Mutating a minibinder against Pedobacter RuvC

Target, the Holliday junction resolvase RuvC from Pedobacter (possibly a single domain): MEANNFIDREKTQGLHHRITLPQLVYVIGIDPGTKTGLAIYDKVSKQLTVVCTLKVHEAFDVVKKVSETARQHNVKMFVRVEDARKRKRYGPNSNAKQQGAGAIKIQCKQWEEFLLSEGISFDLVAPAQIKTKVDAKKFKMITGWSARTSNHGRDAAMLVYGL

Starting binder, 85 residues: NELRREVKALVREMERPPKGEIASRFFSFMIKLIVNGPQLRDDYGDDDDDDDDDEERRRRRRRQREENEELLRFLDRLFDEYLRQ

Predicted starting complex, target first:
């Protein structure tokens, strides 16, 4: 007994402008490192969707798959990467190679190259522009995220939360 | 299970306005499925205490990832049809 009187089918055809879906926008935060922090923030709902710690190759794979899915569904996606190299823009050169000659500089460069090659919009963020030391209790109070987190995941989340 | 029930509930909600909030929840759920495989590797809270059996652990994770990918393809088709209306 499903009497679907189909008034909706007899409405003016081609006039679907009465309901306009909001543009979905997601922002991914990346904290580079051997253990890579990855967080995803939904700007429409203003909630963190993901806060986790991954191996580098897993993080690349996740970002690629999310980007592909977003493109298929006309969802905007933007990536923010903490870039340890960014500090040297305020104190140019000479000893910057001493400070960051480790794997973290290489990984930041790899993230930049990966995002460029995938055509993903991104920004490189200096560490000083972020709250870099938020323990789990303070993180839960700020964001409402109650599941277990590592410092890497929290650092990634603080790149994007609230934008 | 739980994932299948959640998918069915999401499908039912997609047939109701307003569509904007549902679209956001839909995409967030797809993202969680994409990330789910790595999180399973990090969680030893299940009953598998046997550290010797890397092959069985790998098979279980592979099966779970395959199930998640199947659900993702299903949701992907539904999301596309939902927005096309």
């Amino acid at each position: 007994m499903e009497a679907n009187n189909f008034i909706d089918r007899e409405k003016t055809q081609g006039l679907h402008h009465r309901i306009t879906l909001p543009q979905l926008v997601y922002v991914i935060g990346i904290d580079p490192g051997t253990k890579t922090g990855l967080a995803i923030y939904d700007k429409v709902s203003k909630q963190l969707t993901v806060v986790c710690t991954l191996k580098v190759h897993e993080a690349f794979d996740v970002v690629k798959k999310v980007s592909e899915t977003a493109r298929q569904h006309n969802v905007k996606m933007f990536v923010r990467v903490e870039d340890a190299r960014k500090r040297k823009r305020y104190g140019p050169n000479s000893n910057a190679k001493q400070q960051g000659a480790g794997a973290i500089k290489i990984q930041c460069k790899q993230w930049e190259e990966f995002l460029l090659s995938e055509g993903i919009s991104f920004d490189l963020v200096a560490p000083a522009q972020i709250k870099t030391k938020v323990d789990a209790k303070k993180f839960k109070m700020i964001t409402g995220w109650s599941a277990r987190t590592s410092n890497h995941g929290r650092d990634a989340a603080m790149l994007v939360y609230g934008l | 299970n739980e994932l299948r029930r959640e998918v069915k509930a999401l499908v039912r909600e997609m047939e109701r306005p307003p569509k904007g909030e549902i679209a956001s929840r839909f995409f967030s759920f797809m993202i969680k499925l994409i990330v789910n495989g790595p999180q399973l590797r990090d969680d030893y809270g299940d009953d598998d205490d046997d550290d010797d059996d890397d092959e069985e652990r790998r098979r279980r994770r592979r099966r779970q990832r395959e199930e998640n990918e199947e659900l993702l393809r299903f949701l992907d088709r539904l999301f596309d049809e939902y927005l096309r209306q």

The site combined a target helix, running through Glu58, Val62, Val66, Thr69 and His73, with strands bearing Tyr26, Ile40, Asp42 and Thr49. The binder laid its second helix across this surface, with its third alongside. All structures and effects came from comparing computed models of the interface; none was measured. Each candidate was made from, and judged against, the best design so far, the incumbent.

Pro38Val, in binder helix 2, was predicted to strengthen binding greatly. Proline had rested on the target's Leu54 and Glu58; valine met Glu58, Asp61 and Val62 in a shifted pose. Restoring the backbone NH that proline lacks may have steadied the helix, while the branched side chain suited nonpolar Val62. This candidate became the incumbent.

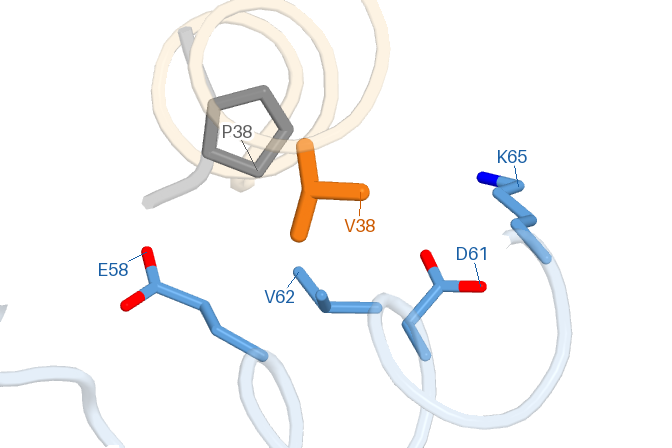
Pro38Val by target Glu58, Asp61, Val62 and Lys65, with the old side chain gray, the new one orange and target residues blue. Each close-up shows one of several predicted models, with close polar atoms joined by dashes; the text goes by what most predictions agree on, which may be fewer bonds.

Met14Ile, in helix 1, was predicted to be tolerated. Methionine had touched target Ile19, whereas the shorter isoleucine found no lasting partner, suggesting a dispensable contact. The incumbent stayed.

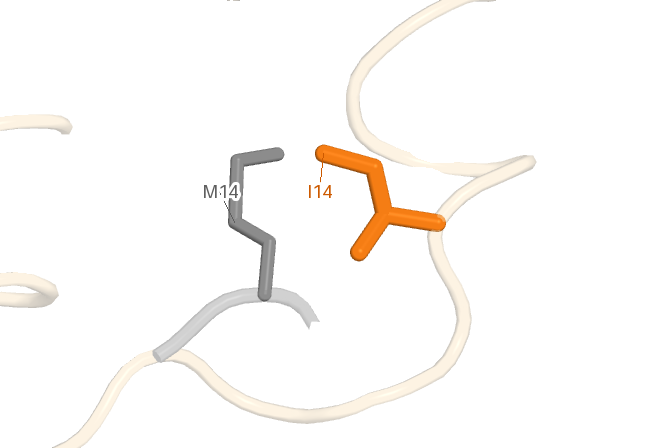
Met14Ile, with no target residue close enough to draw.

With Leu72Asp, in helix 3, predicted binding weakened, and the mutation was dropped. Leucine had only grazed target Phe6, and aspartate grazed Ile7. Such faint contacts explained little; a charged group may have disturbed packing between the binder's own helices.

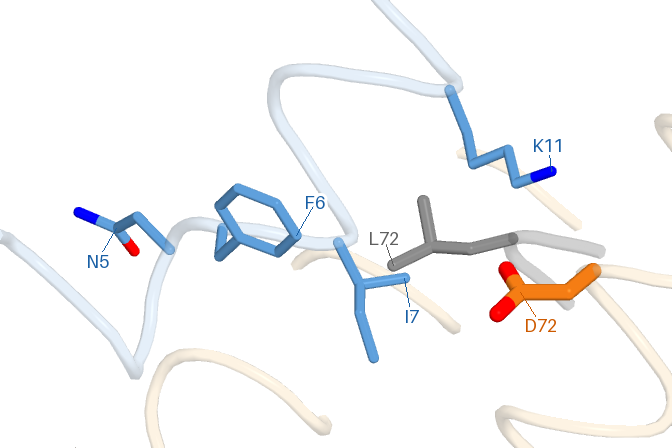
Leu72Asp near target Asn5, Phe6, Ile7 and Lys11.

Ile34Leu, in helix 2, was predicted to be highly damaging. Isoleucine had lain against target Lys65 and Val66; leucine kept Lys65 but traded Val66 for Thr69, and the pose moved. As the two are equal in size and both hydrophobic, branching close to the backbone probably mattered for fit. Isoleucine was retained.

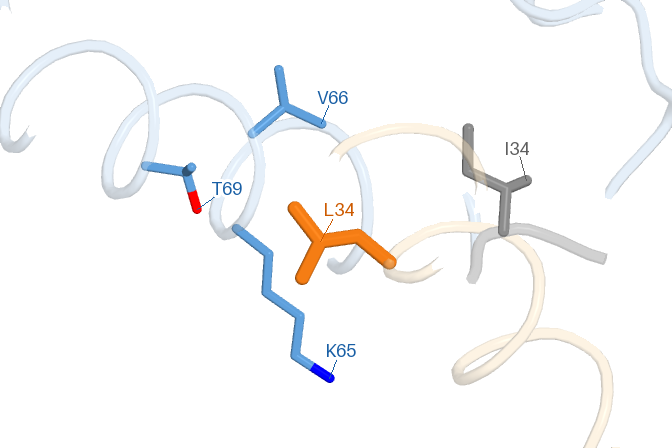
Ile34Leu against target Lys65, Val66 and Thr69.

Met30Phe, one turn earlier, left predicted binding about the same and was not adopted. Both side chains covered target Thr69 and His73, so this patch seemed to accept a flexible chain or a ring, although the pose adjusted.

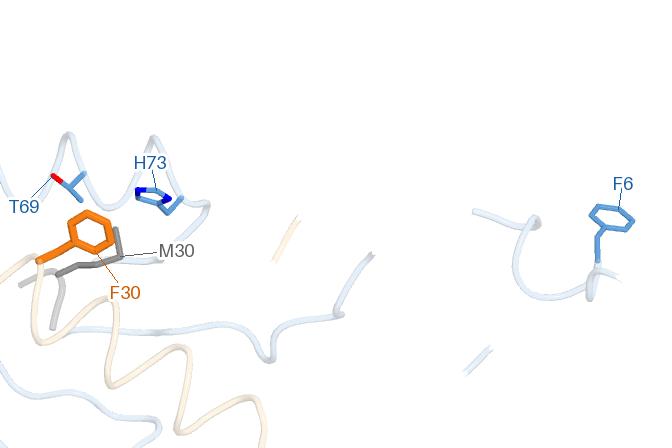
Met30Phe with target Phe6, Thr69 and His73.

The Val38Asn candidate was predicted to bind far more weakly and was discarded. Of valine's target partners, Glu58, Asp61 and Val62, asparagine kept only Val62 as the binder shifted. A polar amide was probably a poor match for that hydrocarbon surface.

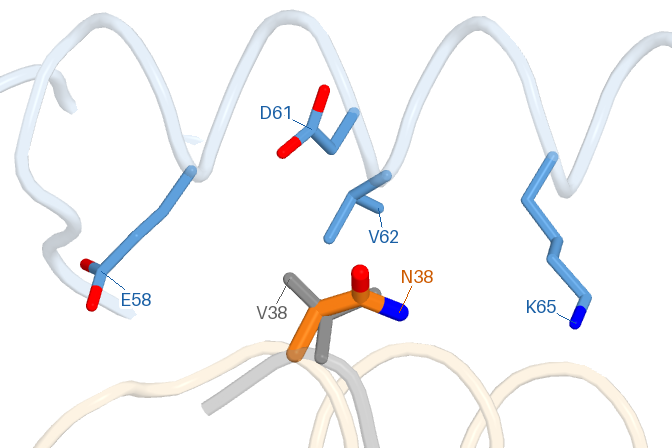
Val38Asn beside target Glu58, Asp61, Val62 and Lys65.

Leu72Asn, back in helix 3, was predicted to weaken binding sharply. Leucine's faint touch on target Phe6 vanished and the pose changed. Since neutral asparagine and charged aspartate both fared poorly, the likely cost was losing a hydrophobic, helix-favoring residue that supported the binder's fold. Leucine stayed.

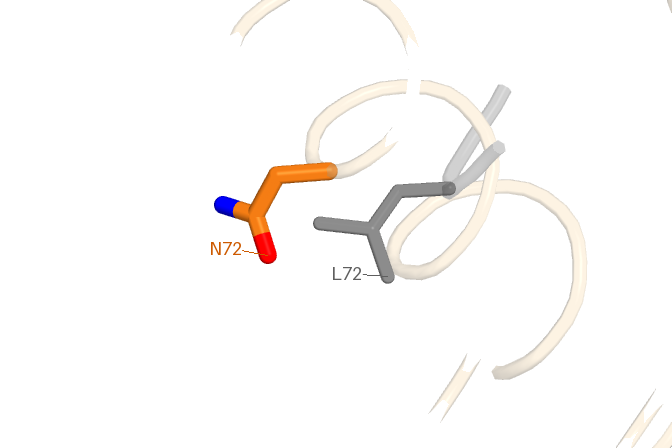
Leu72Asn, with no target residue within drawing range.

Arg61Lys, also in helix 3, was predicted to be neutral. The positive charge was preserved, and neither side chain engaged the target consistently. Two salt bridges disappeared elsewhere, binder Glu56 to target Arg148 and binder Asp76 to target Lys11, at no evident cost. The incumbent was unchanged.

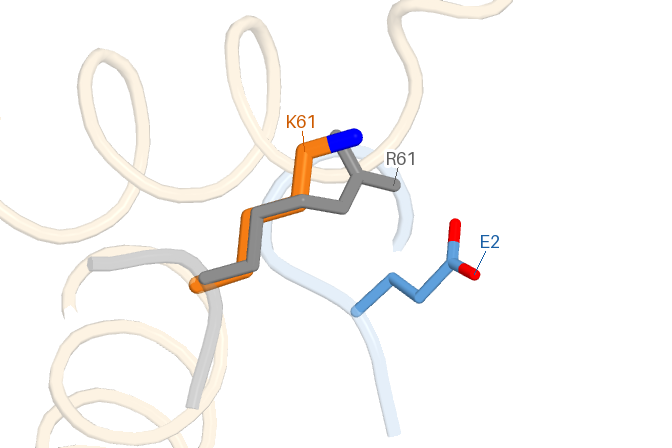
Arg61Lys near target Glu2.

Leu33Val, in helix 2, was predicted to be strongly advantageous. Neither residue held a stable contact with the target, so the effect was presumably indirect, with the smaller side chain letting the helices settle differently. In the new pose, binder Pro18 reached target Leu21, Ser24 met target Val44, and Ser28 regained a hydrogen bond to target Tyr26, while several peripheral contacts lapsed. This became the incumbent, carrying Pro38Val/Leu33Val.

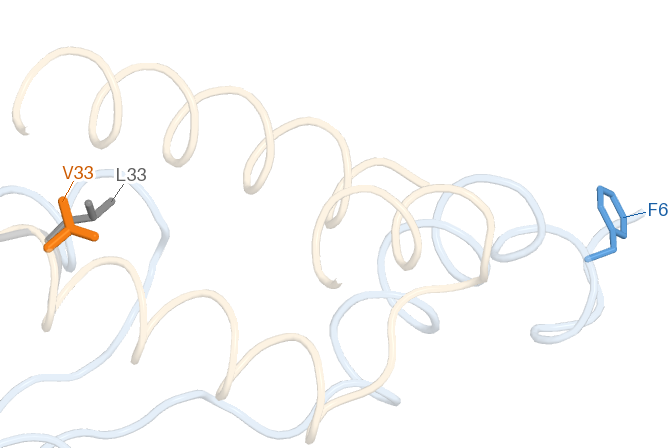
Leu33Val near target Phe6.

Reversing a helix 2 charge with Lys32Glu made little difference to predicted binding. Lysine had leaned on target Thr49, which glutamate merely brushed. Neither the positive charge nor that packing appeared essential, and the mutation was not carried forward.

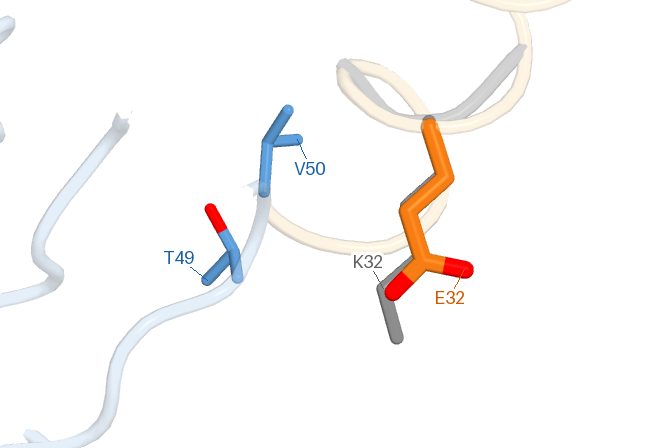
Lys32Glu beside target Thr49 and Val50.

Asp76Ser, in helix 3, was predicted to strengthen binding. Aspartate had hydrogen-bonded to target His73; serine bonded to both Gln72 and His73. A small hydroxyl that can donate as well as accept hydrogen bonds plausibly suited this polar end of the target helix. The mutation joined the incumbent.

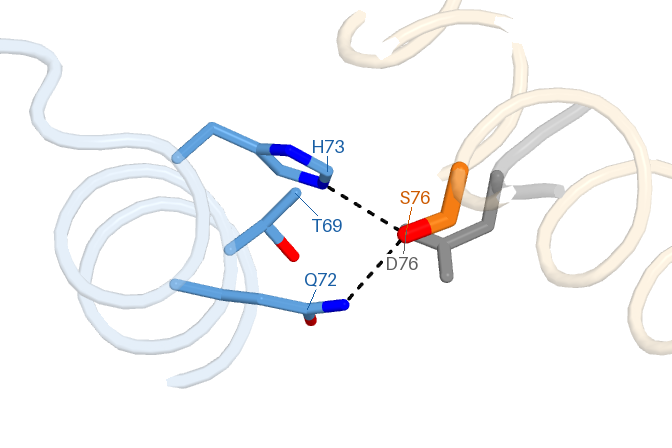
Asp76Ser with target Thr69, Gln72 and His73.

For Ser24Asn, early in helix 2, the predicted effect was severely damaging. Asparagine kept serine's hydrogen bonds to the target's Tyr26 backbone and Asp42, and its contact with Val44. However, binder Ser28 lost its bond to target Asp42, and binder Asp42 its salt bridge to target Lys55. The larger amide may have crowded a snug polar junction, so serine remained.

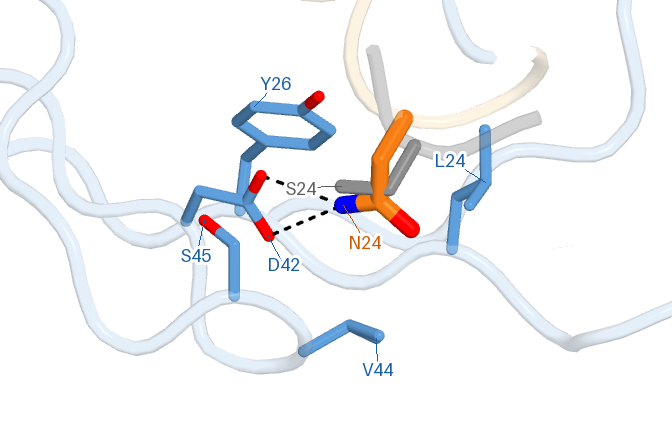
Ser24Asn among target Leu24, Tyr26, Asp42, Val44 and Ser45.

Glu69Asp, in helix 3, was predicted to be tolerated but was not kept. The glutamate had paired with target Lys65 in the starting design, yet had no regular partner in the incumbent. The shorter acid had none either.

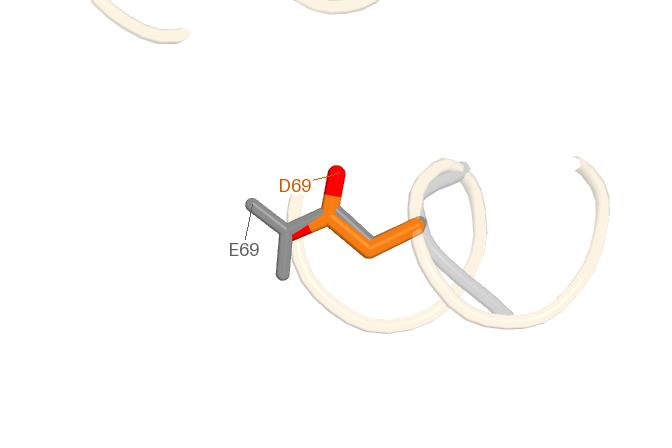
Glu69Asp, with no target residue near enough to show.

Ala23Leu, near the start of helix 2, brought no appreciable change in predicted binding. Alanine had touched target Leu24, and leucine reached Leu21 as well. Extra hydrophobic contact with this loop apparently added little, and the incumbent stood.

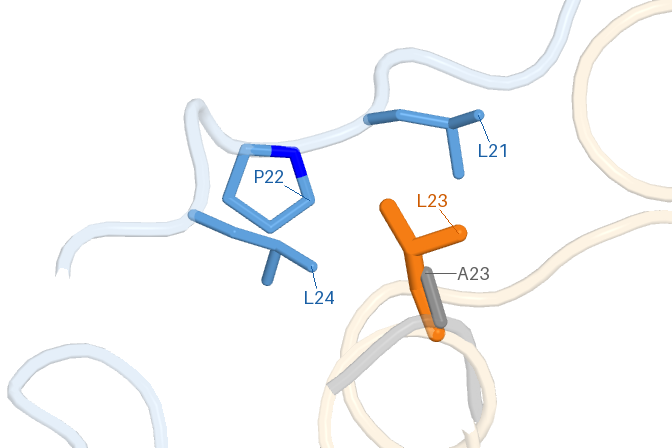
Ala23Leu by target Leu21, Pro22 and Leu24.

The Lys32Leu candidate was predicted to bind more weakly and was set aside. Leucine sat against target Thr49 just as lysine had, so the contacts offered no explanation. Given that glutamate was tolerated, this position may be partly exposed and better served by a polar tip.

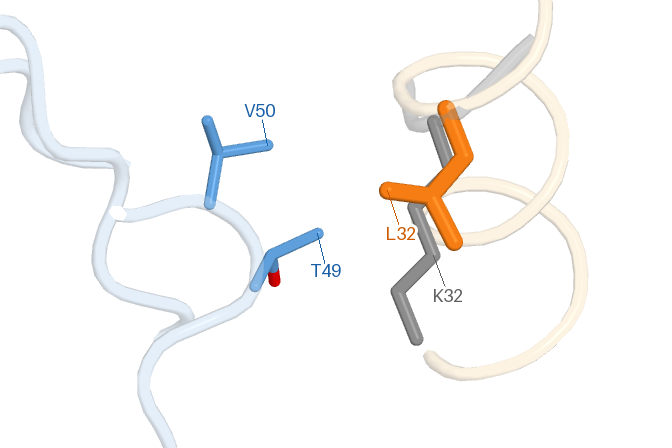
Lys32Leu next to target Thr49 and Val50.

Val35Met, in helix 2, was predicted to be neutral. Methionine preserved valine's contacts with target Val50 and Val62 and extended to Leu54, but binder Gln39 lost its own contact with Leu54. The hydrophobic patch seemed to have room for a longer chain without rewarding it. Valine was kept.

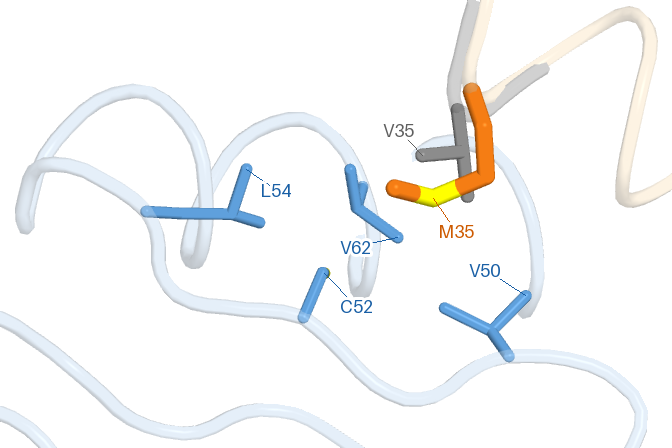
Val35Met among target Val50, Cys52, Leu54 and Val62.

Asp42Glu, late in binder helix 2, left predicted binding essentially unchanged. Both acids formed a salt bridge with target Lys55 while lying against the like-charged Glu58. Glutamate added a hydrogen bond to target His57, perhaps too exposed to water to count for much. It was not adopted.

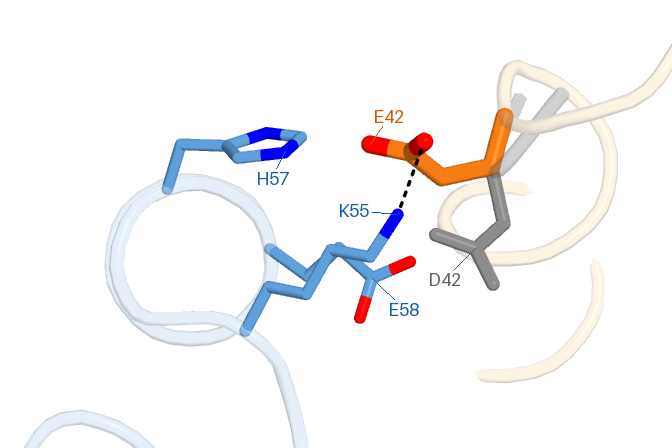
Binder Asp42Glu with target Lys55, His57 and Glu58.

Gln85Leu, at the binder's C-terminus, was predicted to be damaging and was dropped. Glutamine had made no persistent contact, and leucine only skimmed target Thr20, probably leaving its hydrophobic surface exposed. Far away, binder Asp42 lost its contacts with target Lys55 and Glu58, for no obvious reason.

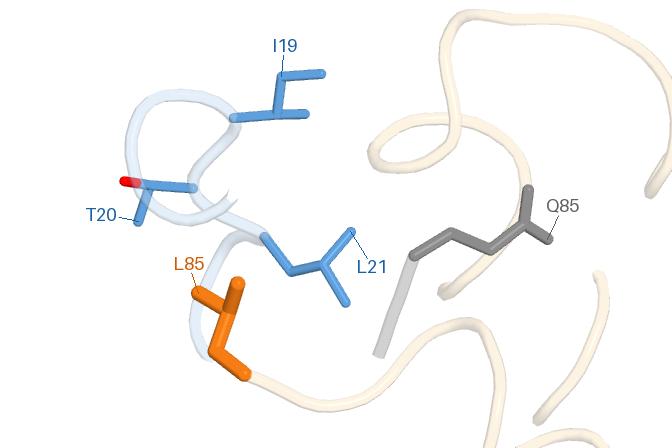
Gln85Leu near target Ile19, Thr20 and Leu21.

The best design overall carried Leu33Val/Pro38Val/Asp76Ser. It was predicted to bind much more tightly than the starting binder, with a confidently modelled interface.

Final binder: NELRREVKALVREMERPPKGEIASRFFSFMIKVIVNGVQLRDDYGDDDDDDDDDEERRRRRRRQREENEELLRFLSRLFDEYLRQ

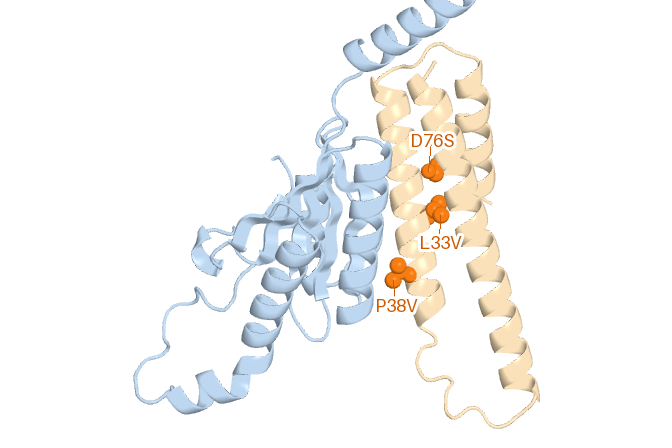
The final complex, with the target pale blue, the binder pale orange and side chains that differ from the start as orange spheres.

The predictions favored a hydrophobic face on binder helix 2. Phe27 and Ile31, neither of which was varied, spanned from target Tyr26 to the target helix. Position 34 preferred isoleucine to leucine against target Val66, position 35 took valine or methionine over Val50 and Val62, and position 38 preferred valine to proline or asparagine beside Val62.

Around that core, the models favored small hydroxyls: binder Ser24 and the unvaried Ser28 bonding to target Tyr26 and Asp42, and Ser76 bonding to target Gln72 and His73. Either acid served at binder position 42, opposite target Lys55. With little or no direct contact, valine at 33 and leucine at 72 still mattered, probably by shaping the binder. The predictions argued against a larger amide at 24, polar replacements at 38 or 72, and leucine at 32 or 85, and gave no reward for extra hydrophobic bulk at 23, 30 or 35.